Side-chain replacements in a minibinder against a bacterial SCP orthologue domain

A surface rich in arginine poses a mixed chemical problem, because each arginine offers both a positive charge to pair with and a hydrocarbon stem to pack against. At this site on the bacterial SCP orthologue domain-containing protein from Actinomycetes, arginines share the surface with glutamates, prolines, a phenylalanine and exposed backbone. A binder has to accommodate charged, polar and nonpolar groups side by side.

Target sequence: MARALDETRARAALAEFARAGTLARADLFLAARYALAELERLHPGRSVEVRLPPAGAVQVIAGPTHTRGTPPNVVECRPQVWLQLALGLRSWQDACASGDVQWSGTRADLSAYVPYLDKE

Starting design, a 94-residue minibinder: SLQVFLAAKAYVQEFLKFLKKSGEDPDKIFKAGAKKYKEKYEKSGKKDGLALEQYRFHMEAAIQLKGAPKAEFIEFVKLFIYYLKDLIEEAKRN

This is the structural model for those sequences.
């Protein structure tokens, strides 16, 4: 029940964000968690960690997991920035150039993995 | 790292107690914390991972919640604790 309600409300929030460019905070965080869950579903794995404080974090994408002595592959940004990327409202290159996305590690360039959400 | 995220979670849990009792403007509280921990992080040569997480906690609240009522800051702090729990669980899997 709670999982199904979260997805219904999350998709509605995504549609509103795609239309209006903004969301109330609770809906923004819900939509961001949904976007992370969808990224994990589409690209399961543990090679890159995506962090959207305070909404959530997930490990995604097939490949080597972090090994002892190597830097982790991490992407961090605000929830609204991730929604812009996931919906195709903003390019990866622009978000990185502005400093709105911070990433490290050889595999943390996620330009090939965004967008992935429907604007509908 | 796991130890940093555990320490950060403990800090944020204690900060929640302080925030609930404080009469001071939440915007001022979080801005002051952001300045304090940014300076601590930089003075460490950017090696103090706990200070970095403390800075991010304060900075994100100050930016995202500017002008919001205290209740929204309290909810943000509770959500940040869950966020740190996510990071702790992911760190345990590595």
């Amino acid at each position: 029940m709670a999982r199904a309600l979260d997805e219904t409300r999350a998709r509605a929030a995504l549609a509103e964000f795609a239309r209006a460019g903004t969301l109330a905070r609770a809906d923004l965080f819900l939509a961001a968690r949904y976007a992370l869950a969808e990224l994990e579903r589409l690209h399961p794995g543990r090679s890159v960690e995506v962090r959207l404080p305070p909404a959530g974090a997930v490990q995604v994408i097939a490949g080597p997991t972090h090994t002892r002595g190597t830097p982790p592959n991490v992407v961090e940004c605000r929830p609204q920035v991730w929604l812009q990327l996931a919906l195709g409202l903003r390019s990866w290159q622009d978000a990185c150039a502005s400093g709105d996305v911070q990433w490290s590690g050889t595999r943390a360039d996620l330009s090939a993995y965004v967008p992935y959400l429907d604007k509908e | 790292s796991l130890q940093v995220f555990l320490a950060a979670k403990a800090y944020v849990q204690e900060f929640l107690k302080f925030l609930k009792k404080s009469g001071e403007d939440p915007d001022k509280i979080f801005k002051a914390g952001a300045k304090k921990y940014k300076e601590k992080y930089e003075k460490s040569g950017k090696k103090d991972g706990l200070a970095l997480e403390q800075y991010r906690f304060h900075m994100e609240a100050a930016i995202q919640l500017k002008g919001a009522p205290k209740a929204e800051f309290i909810e943000f702090v509770k959500l940040f604790i869950y966020y740190l729990k996510d990071l702790i669980e992911e760190a345990k899997r590595n």

All structures here are predicted, and every verdict on binding is computed from those models rather than measured. The starting design meets the target through its third and fourth helices. Each mutant is made from, and compared with, the working design, meaning the best sequence up to that point.

(1) Changing binder glutamine 64 to serine seemingly lowers the predicted affinity relative to the working design. Gln64, in helix 3, makes a backbone hydrogen bond with target Arg25. The mutant cannot be placed reliably on the target, so its contacts are unknown. Serine may be too small to fill the position, but that is only an inference.

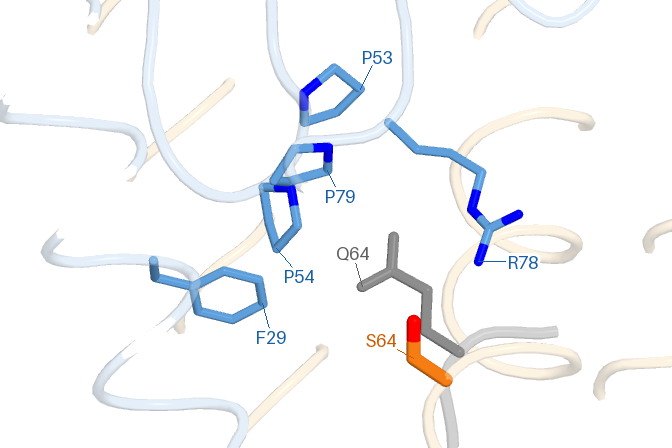
Binder glutamine 64 to serine, with the old side chain in gray, the new one in orange, and target Phe29, Pro53, Pro54, Arg78 and Pro79 in blue. Throughout, dashed lines are the polar contacts of just the one model drawn; the discussion ignores those that don't recur across predictions.

(2) Judged against the working design, the arginine 56 to aspartate mutant has a far looser predicted hold on the target. Binder Arg56, in helix 3, lies near the like charge of target Arg51, but rests against target Glu76 and forms a salt bridge with it. No dependable bound arrangement emerges for the mutant. Reversing the charge plausibly turns attraction to Glu76 into repulsion.

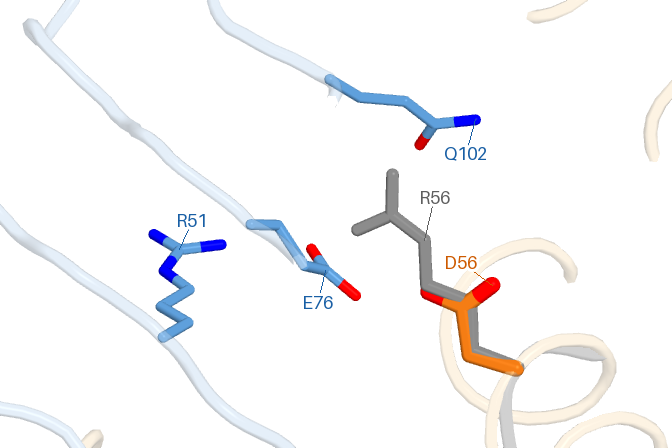
Binder arginine 56 to aspartate, with the mutant overlaid on the earlier design's pose beside target Arg51, Glu76 and Gln102.

(3) Leucine 65 to methionine on the binder sends predicted binding sharply up against the working design. Both side chains pack against target Arg25 from helix 3, and the differences appear elsewhere. Binder Gln64 gains a hydrogen bond to the backbone of target Pro53 and contact with target Arg78, and binder Tyr83 reaches target Ala57, while binder Arg56 stops packing against target Glu76. The flexible, unbranched methionine may let its neighbors settle more closely. This mutant becomes the working design.

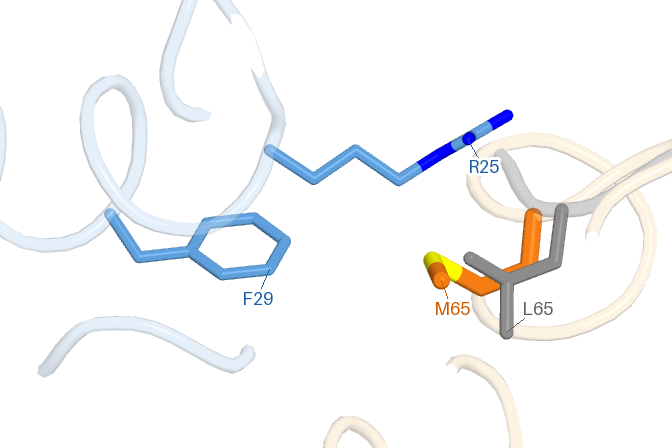
Binder leucine 65 to methionine, shown with target Arg25 and Phe29.

(4) For the mutant combining glycine 49 to alanine with glutamate 60 to leucine, we would expect weaker binding than the working design's. Both positions lie in binder helix 3, and residue 49 makes no lasting target contact in either form. Glu60, although near target Glu76, packs and pairs with target Arg78, whereas Leu60 lies against target Pro53. Binder Gln64 also loses its contact with Arg78. The missing salt bridge is a likely cost, though neither replacement is tested alone.

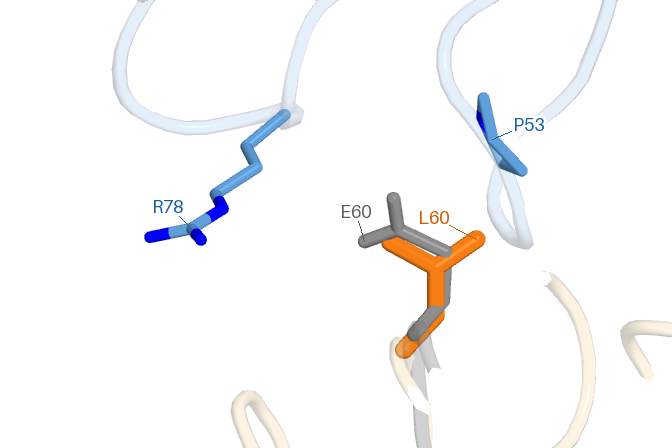
Binder glutamate 60 to leucine, shown with target Pro53 and Arg78.

(5) With arginine 93 to proline, the modelled affinity appears about the same as the working design's. Binder Arg93, at the end of helix 4, has a backbone hydrogen bond with target Arg46. Proline makes no persistent contact, and binder Asn94 loses its hydrogen bond to target Gln59, which suggests that these terminal contacts contribute little. Arg93 is retained.

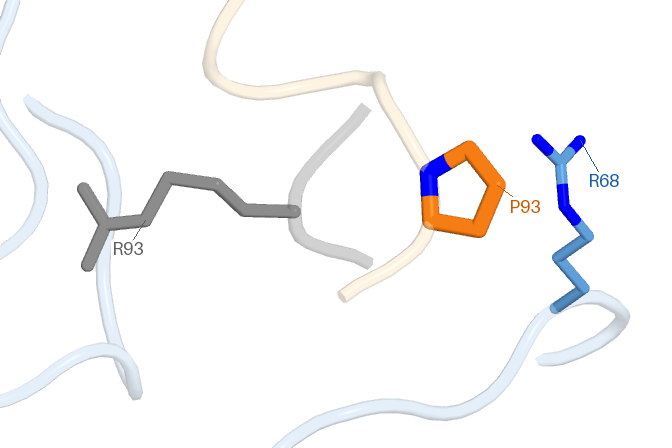
Binder arginine 93 to proline, with the old binder overlaid on the new pose and target Arg68 drawn.

(6) Set against the working design, the methionine 59 to glutamate mutant has a computed hold that is neither appreciably firmer nor looser. Binder Met59, in helix 3, only grazes target Arg78, and glutamate finds no steady partner. An acid merely in the vicinity of an arginine seems to add little, and the replacement is not kept.

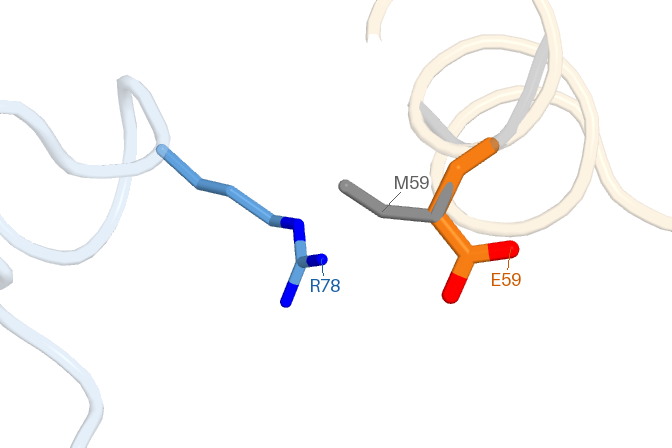
Binder methionine 59 to glutamate, shown with target Arg78.

(7) Arginine 93 to tryptophan on the binder brings predicted binding far below the working design's. Arg93 has its backbone hydrogen bond with target Arg46, whereas the mutant yields no trustworthy placement. Since proline gives up that bond without evident cost, the bulky ring may be hard to accommodate in this design, but there are no contacts to confirm it.

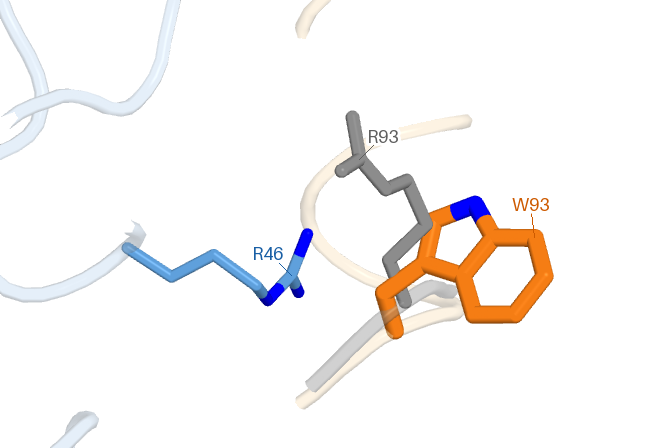
Binder arginine 93 to tryptophan, with the mutant overlaid on the earlier design's pose beside target Arg46.

(8) For the aspartate 86 to glutamate mutant, binding is expected to be weaker than the working design's. Binder Asp86, in helix 4, forms a salt bridge with target Arg3, touches target Ala57 and hydrogen bonds to its backbone. Glutamate keeps the hydrogen bond but pairs with target Arg33 instead. Binder Tyr83 loses contact with Ala57, and binder Arg93 and Asn94 lose hydrogen bonds to target Arg46 and Gln59, respectively. The charge is unchanged, so the extra methylene presumably shifts how the helix sits.

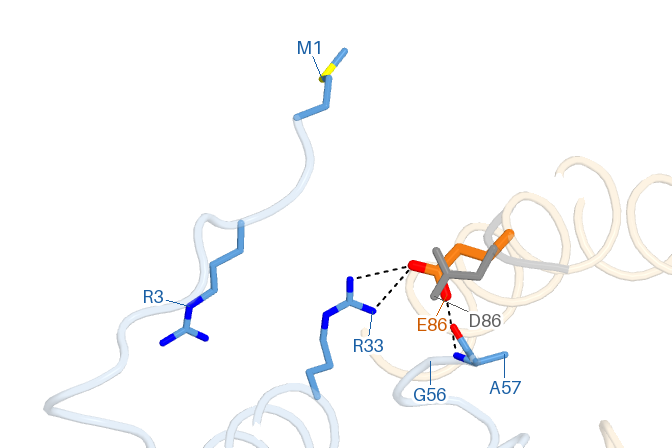
Binder aspartate 86 to glutamate, shown with target Arg3, Arg33, Gly56 and Ala57.

(9) The glutamine 64 to glutamate mutant seemingly has a much lower predicted affinity than the working design. Binder Glu64 keeps the backbone hydrogen bond with target Arg25 and forms a salt bridge with target Arg78, but binder Glu60 loses its own bridge to that arginine. The bond to the backbone of target Pro53 also disappears, as a carboxylate has no hydrogen to donate. The new acid may simply compete with Glu60 while bringing extra charge into the interface.

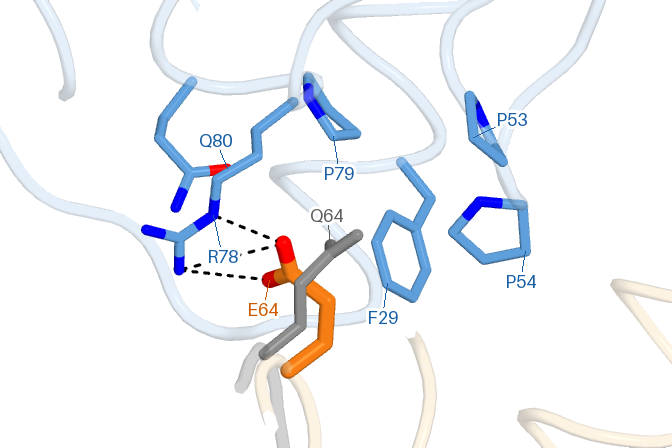
Binder glutamine 64 to glutamate, shown with target Phe29, Pro53, Pro54 and Arg78.

(10) Judged against the working design, aspartate 86 to isoleucine gives a far looser modelled hold. Isoleucine still touches target Ala57, but its side chain can neither bond to that backbone nor pair with target Arg3. Binder Tyr82, Tyr83 and Arg93 also lose contacts with target Arg3, Ala57 and Arg46, respectively. Nonpolar packing appears to be a poor substitute for the aspartate's polar interactions.

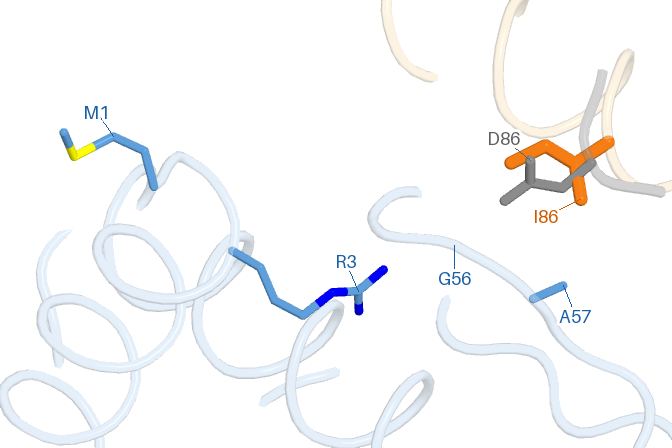
Binder aspartate 86 to isoleucine, shown with target Met1, Arg3, Gly56 and Ala57.

(11) Glutamate 72 to aspartate together with asparagine 94 to aspartate takes predicted binding steeply down from the working design. Binder Glu72, in helix 4, forms a salt bridge with target Arg25, which the shorter aspartate scarcely reaches. At the binder's tail, residue 94 trades hydrogen bonds to target Arg46 and Gln59 for a salt bridge with Arg46. Lost reach at position 72 is a plausible cause, but the two effects cannot be separated.

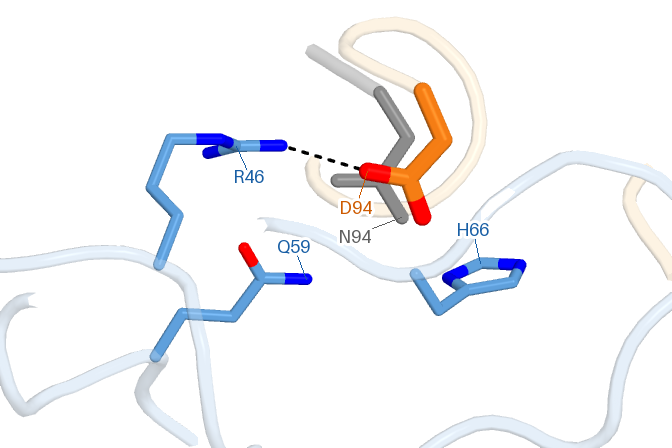
Binder asparagine 94 to aspartate, shown with target Arg46, Gln59 and His66.

(12) For the tyrosine 82 to glutamate mutant, we would expect stronger binding than the working design's. Old and new side chains both lie against target Arg3 from binder helix 4. A negative charge near that arginine may be favorable, although no salt bridge appears and the contacts alone do not explain the gain. Glu82 joins Met65 in the working design.

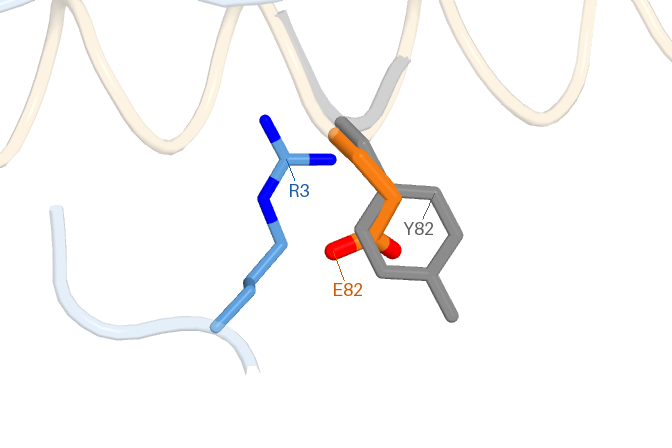
Binder tyrosine 82 to glutamate, shown with target Arg3.

(13) With phenylalanine 80 to tyrosine and glutamate 90 to leucine, both in binder helix 4, the computed affinity appears higher than the working design's. Tyr80 rests on target Pro54 as phenylalanine does. Glu90 packs only against target Gln59, whereas leucine also covers the target's strand residues Glu49, Ala57 and Val58. The salt bridge from binder Arg56 to target Glu76 is lost, as are contacts from binder Tyr83 to Ala57 and binder Asn94 to Gln59. Broader packing and removal of an acid near Glu49 may outweigh these losses, though neither replacement is isolated. Both are carried forward.

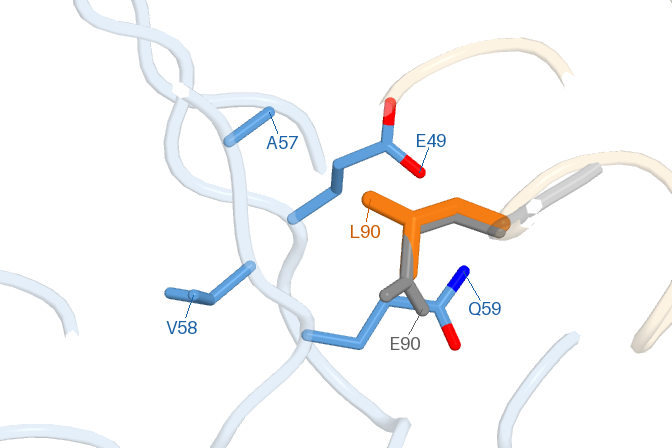
Binder glutamate 90 to leucine, shown with target Glu49, Ala57, Val58 and Gln59.

(14) Compared with the working design, the glutamine 64 to leucine mutant is predicted to hold the target about as firmly. Leucine keeps the backbone hydrogen bond with target Arg25 and exchanges contacts with target Pro53 and Arg78 for packing against target Phe29. Taken with serine and glutamate, this suggests that the position suits an uncharged side chain of adequate size and can do without the bond to Pro53. Gln64 stays.

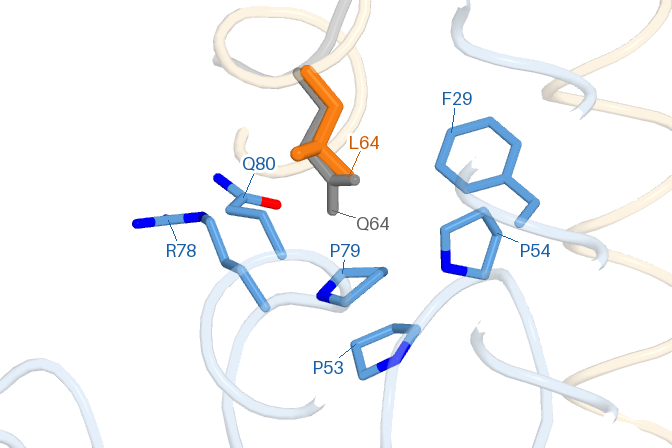
Binder glutamine 64 to leucine, shown with target Phe29, Pro53, Pro54 and Arg78.

(15) Leucine 90 to asparagine on the binder leaves predicted binding essentially flat against the working design. Asparagine packs against target Glu49 and Gln59, with a hydrogen bond to the former and a backbone hydrogen bond with the latter. It gives up target Ala57 and Val58, but binder Tyr83 and Asp86 now pack against Ala57. Polar and nonpolar neutral residues thus seem to serve comparably here. Leu90 is retained.

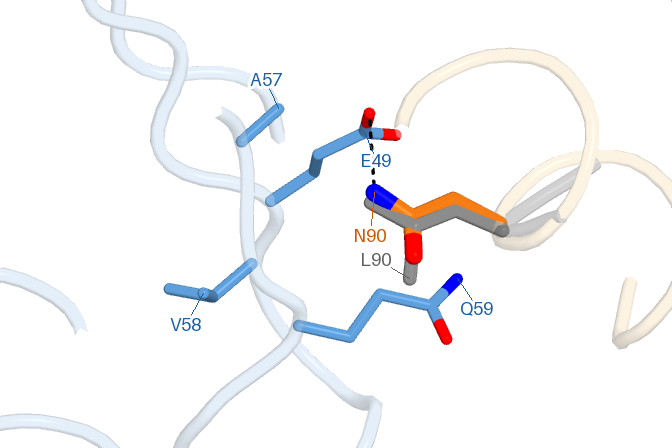
Binder leucine 90 to asparagine, shown with target Glu49, Ala57, Val58 and Gln59.

(16) For the aspartate 86 to leucine mutant, expected binding is weaker than the working design's. Leucine lies against target Gly56 and Ala57 but forfeits the salt bridge with target Arg3 and the hydrogen bond to the Ala57 backbone. Binder Gln64, Lys66 and Phe76 also lose contacts with target Arg78, Arg25 and Phe29, respectively. Alongside glutamate and isoleucine, this implies that both the charge and the short reach of aspartate matter.

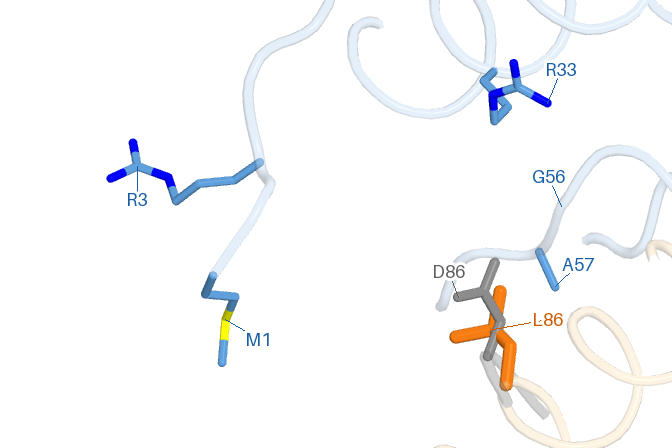
Binder aspartate 86 to leucine, shown with target Arg3, Arg33, Gly56 and Ala57.

(17) Arginine 93 to tryptophan, made in the present working design, seemingly leaves the predicted affinity about the same. Both residues pack against target Arg46, tryptophan without the opposition of like charges, and binder Asn94 regains its hydrogen bond to target Gln59. The same replacement is very costly in mutant 7, which lacks Tyr80, Glu82 and Leu90, so its effect appears to depend on the surrounding sequence. Arg93 stays.

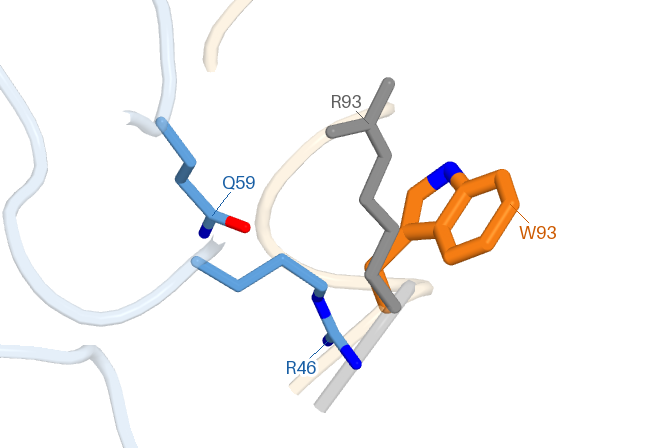
Binder arginine 93 to tryptophan, shown with target Arg46 and Gln59.

The best design overall is mutant 13, which differs from the start at Met65, Tyr80, Glu82 and Leu90. It is predicted to bind far better than the starting design, and its interface is modelled with confidence.

Final sequence: SLQVFLAAKAYVQEFLKFLKKSGEDPDKIFKAGAKKYKEKYEKSGKKDGLALEQYRFHMEAAIQMKGAPKAEFIEFVKLYIEYLKDLIELAKRN

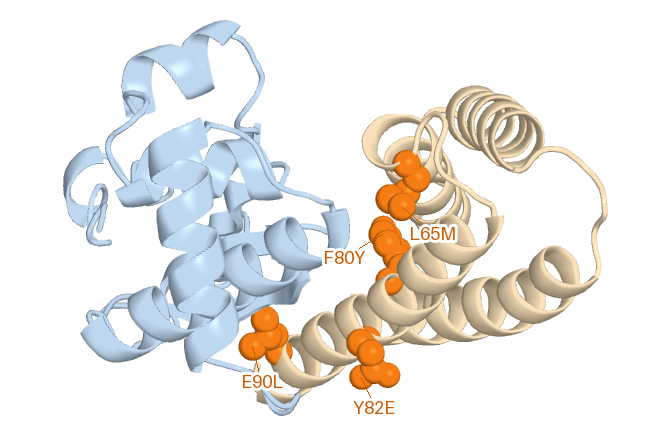
The final complex, with the target in pale blue, the binder in pale orange and the side chains that differ from the start as orange spheres.

The predictions favor a binder that combines nonpolar packing with precisely placed acids. Binder Phe76, Leu79, Tyr80 and Tyr83 cover the target patch around Phe29, Pro53 and Pro54, although none is varied alone. Methionine is strongly preferred to leucine at binder position 65, against target Arg25 and Phe29. Among the binder's acids, the models favor Asp86 and Glu82 beside target Arg3. Less certainly, since the evidence comes from double mutants, they favor keeping Glu60 for target Arg78 and Glu72 for target Arg25.

Elsewhere the predictions favor neutral side chains: glutamine or leucine at binder position 64, and leucine or asparagine at position 90, next to target Glu49. They argue against serine or glutamate at binder position 64, aspartate at 56 near target Glu76, and a longer acid or an aliphatic residue at 86. Position 93 is more permissive, but tryptophan is tolerated there in only one of the two designs in which it is tried.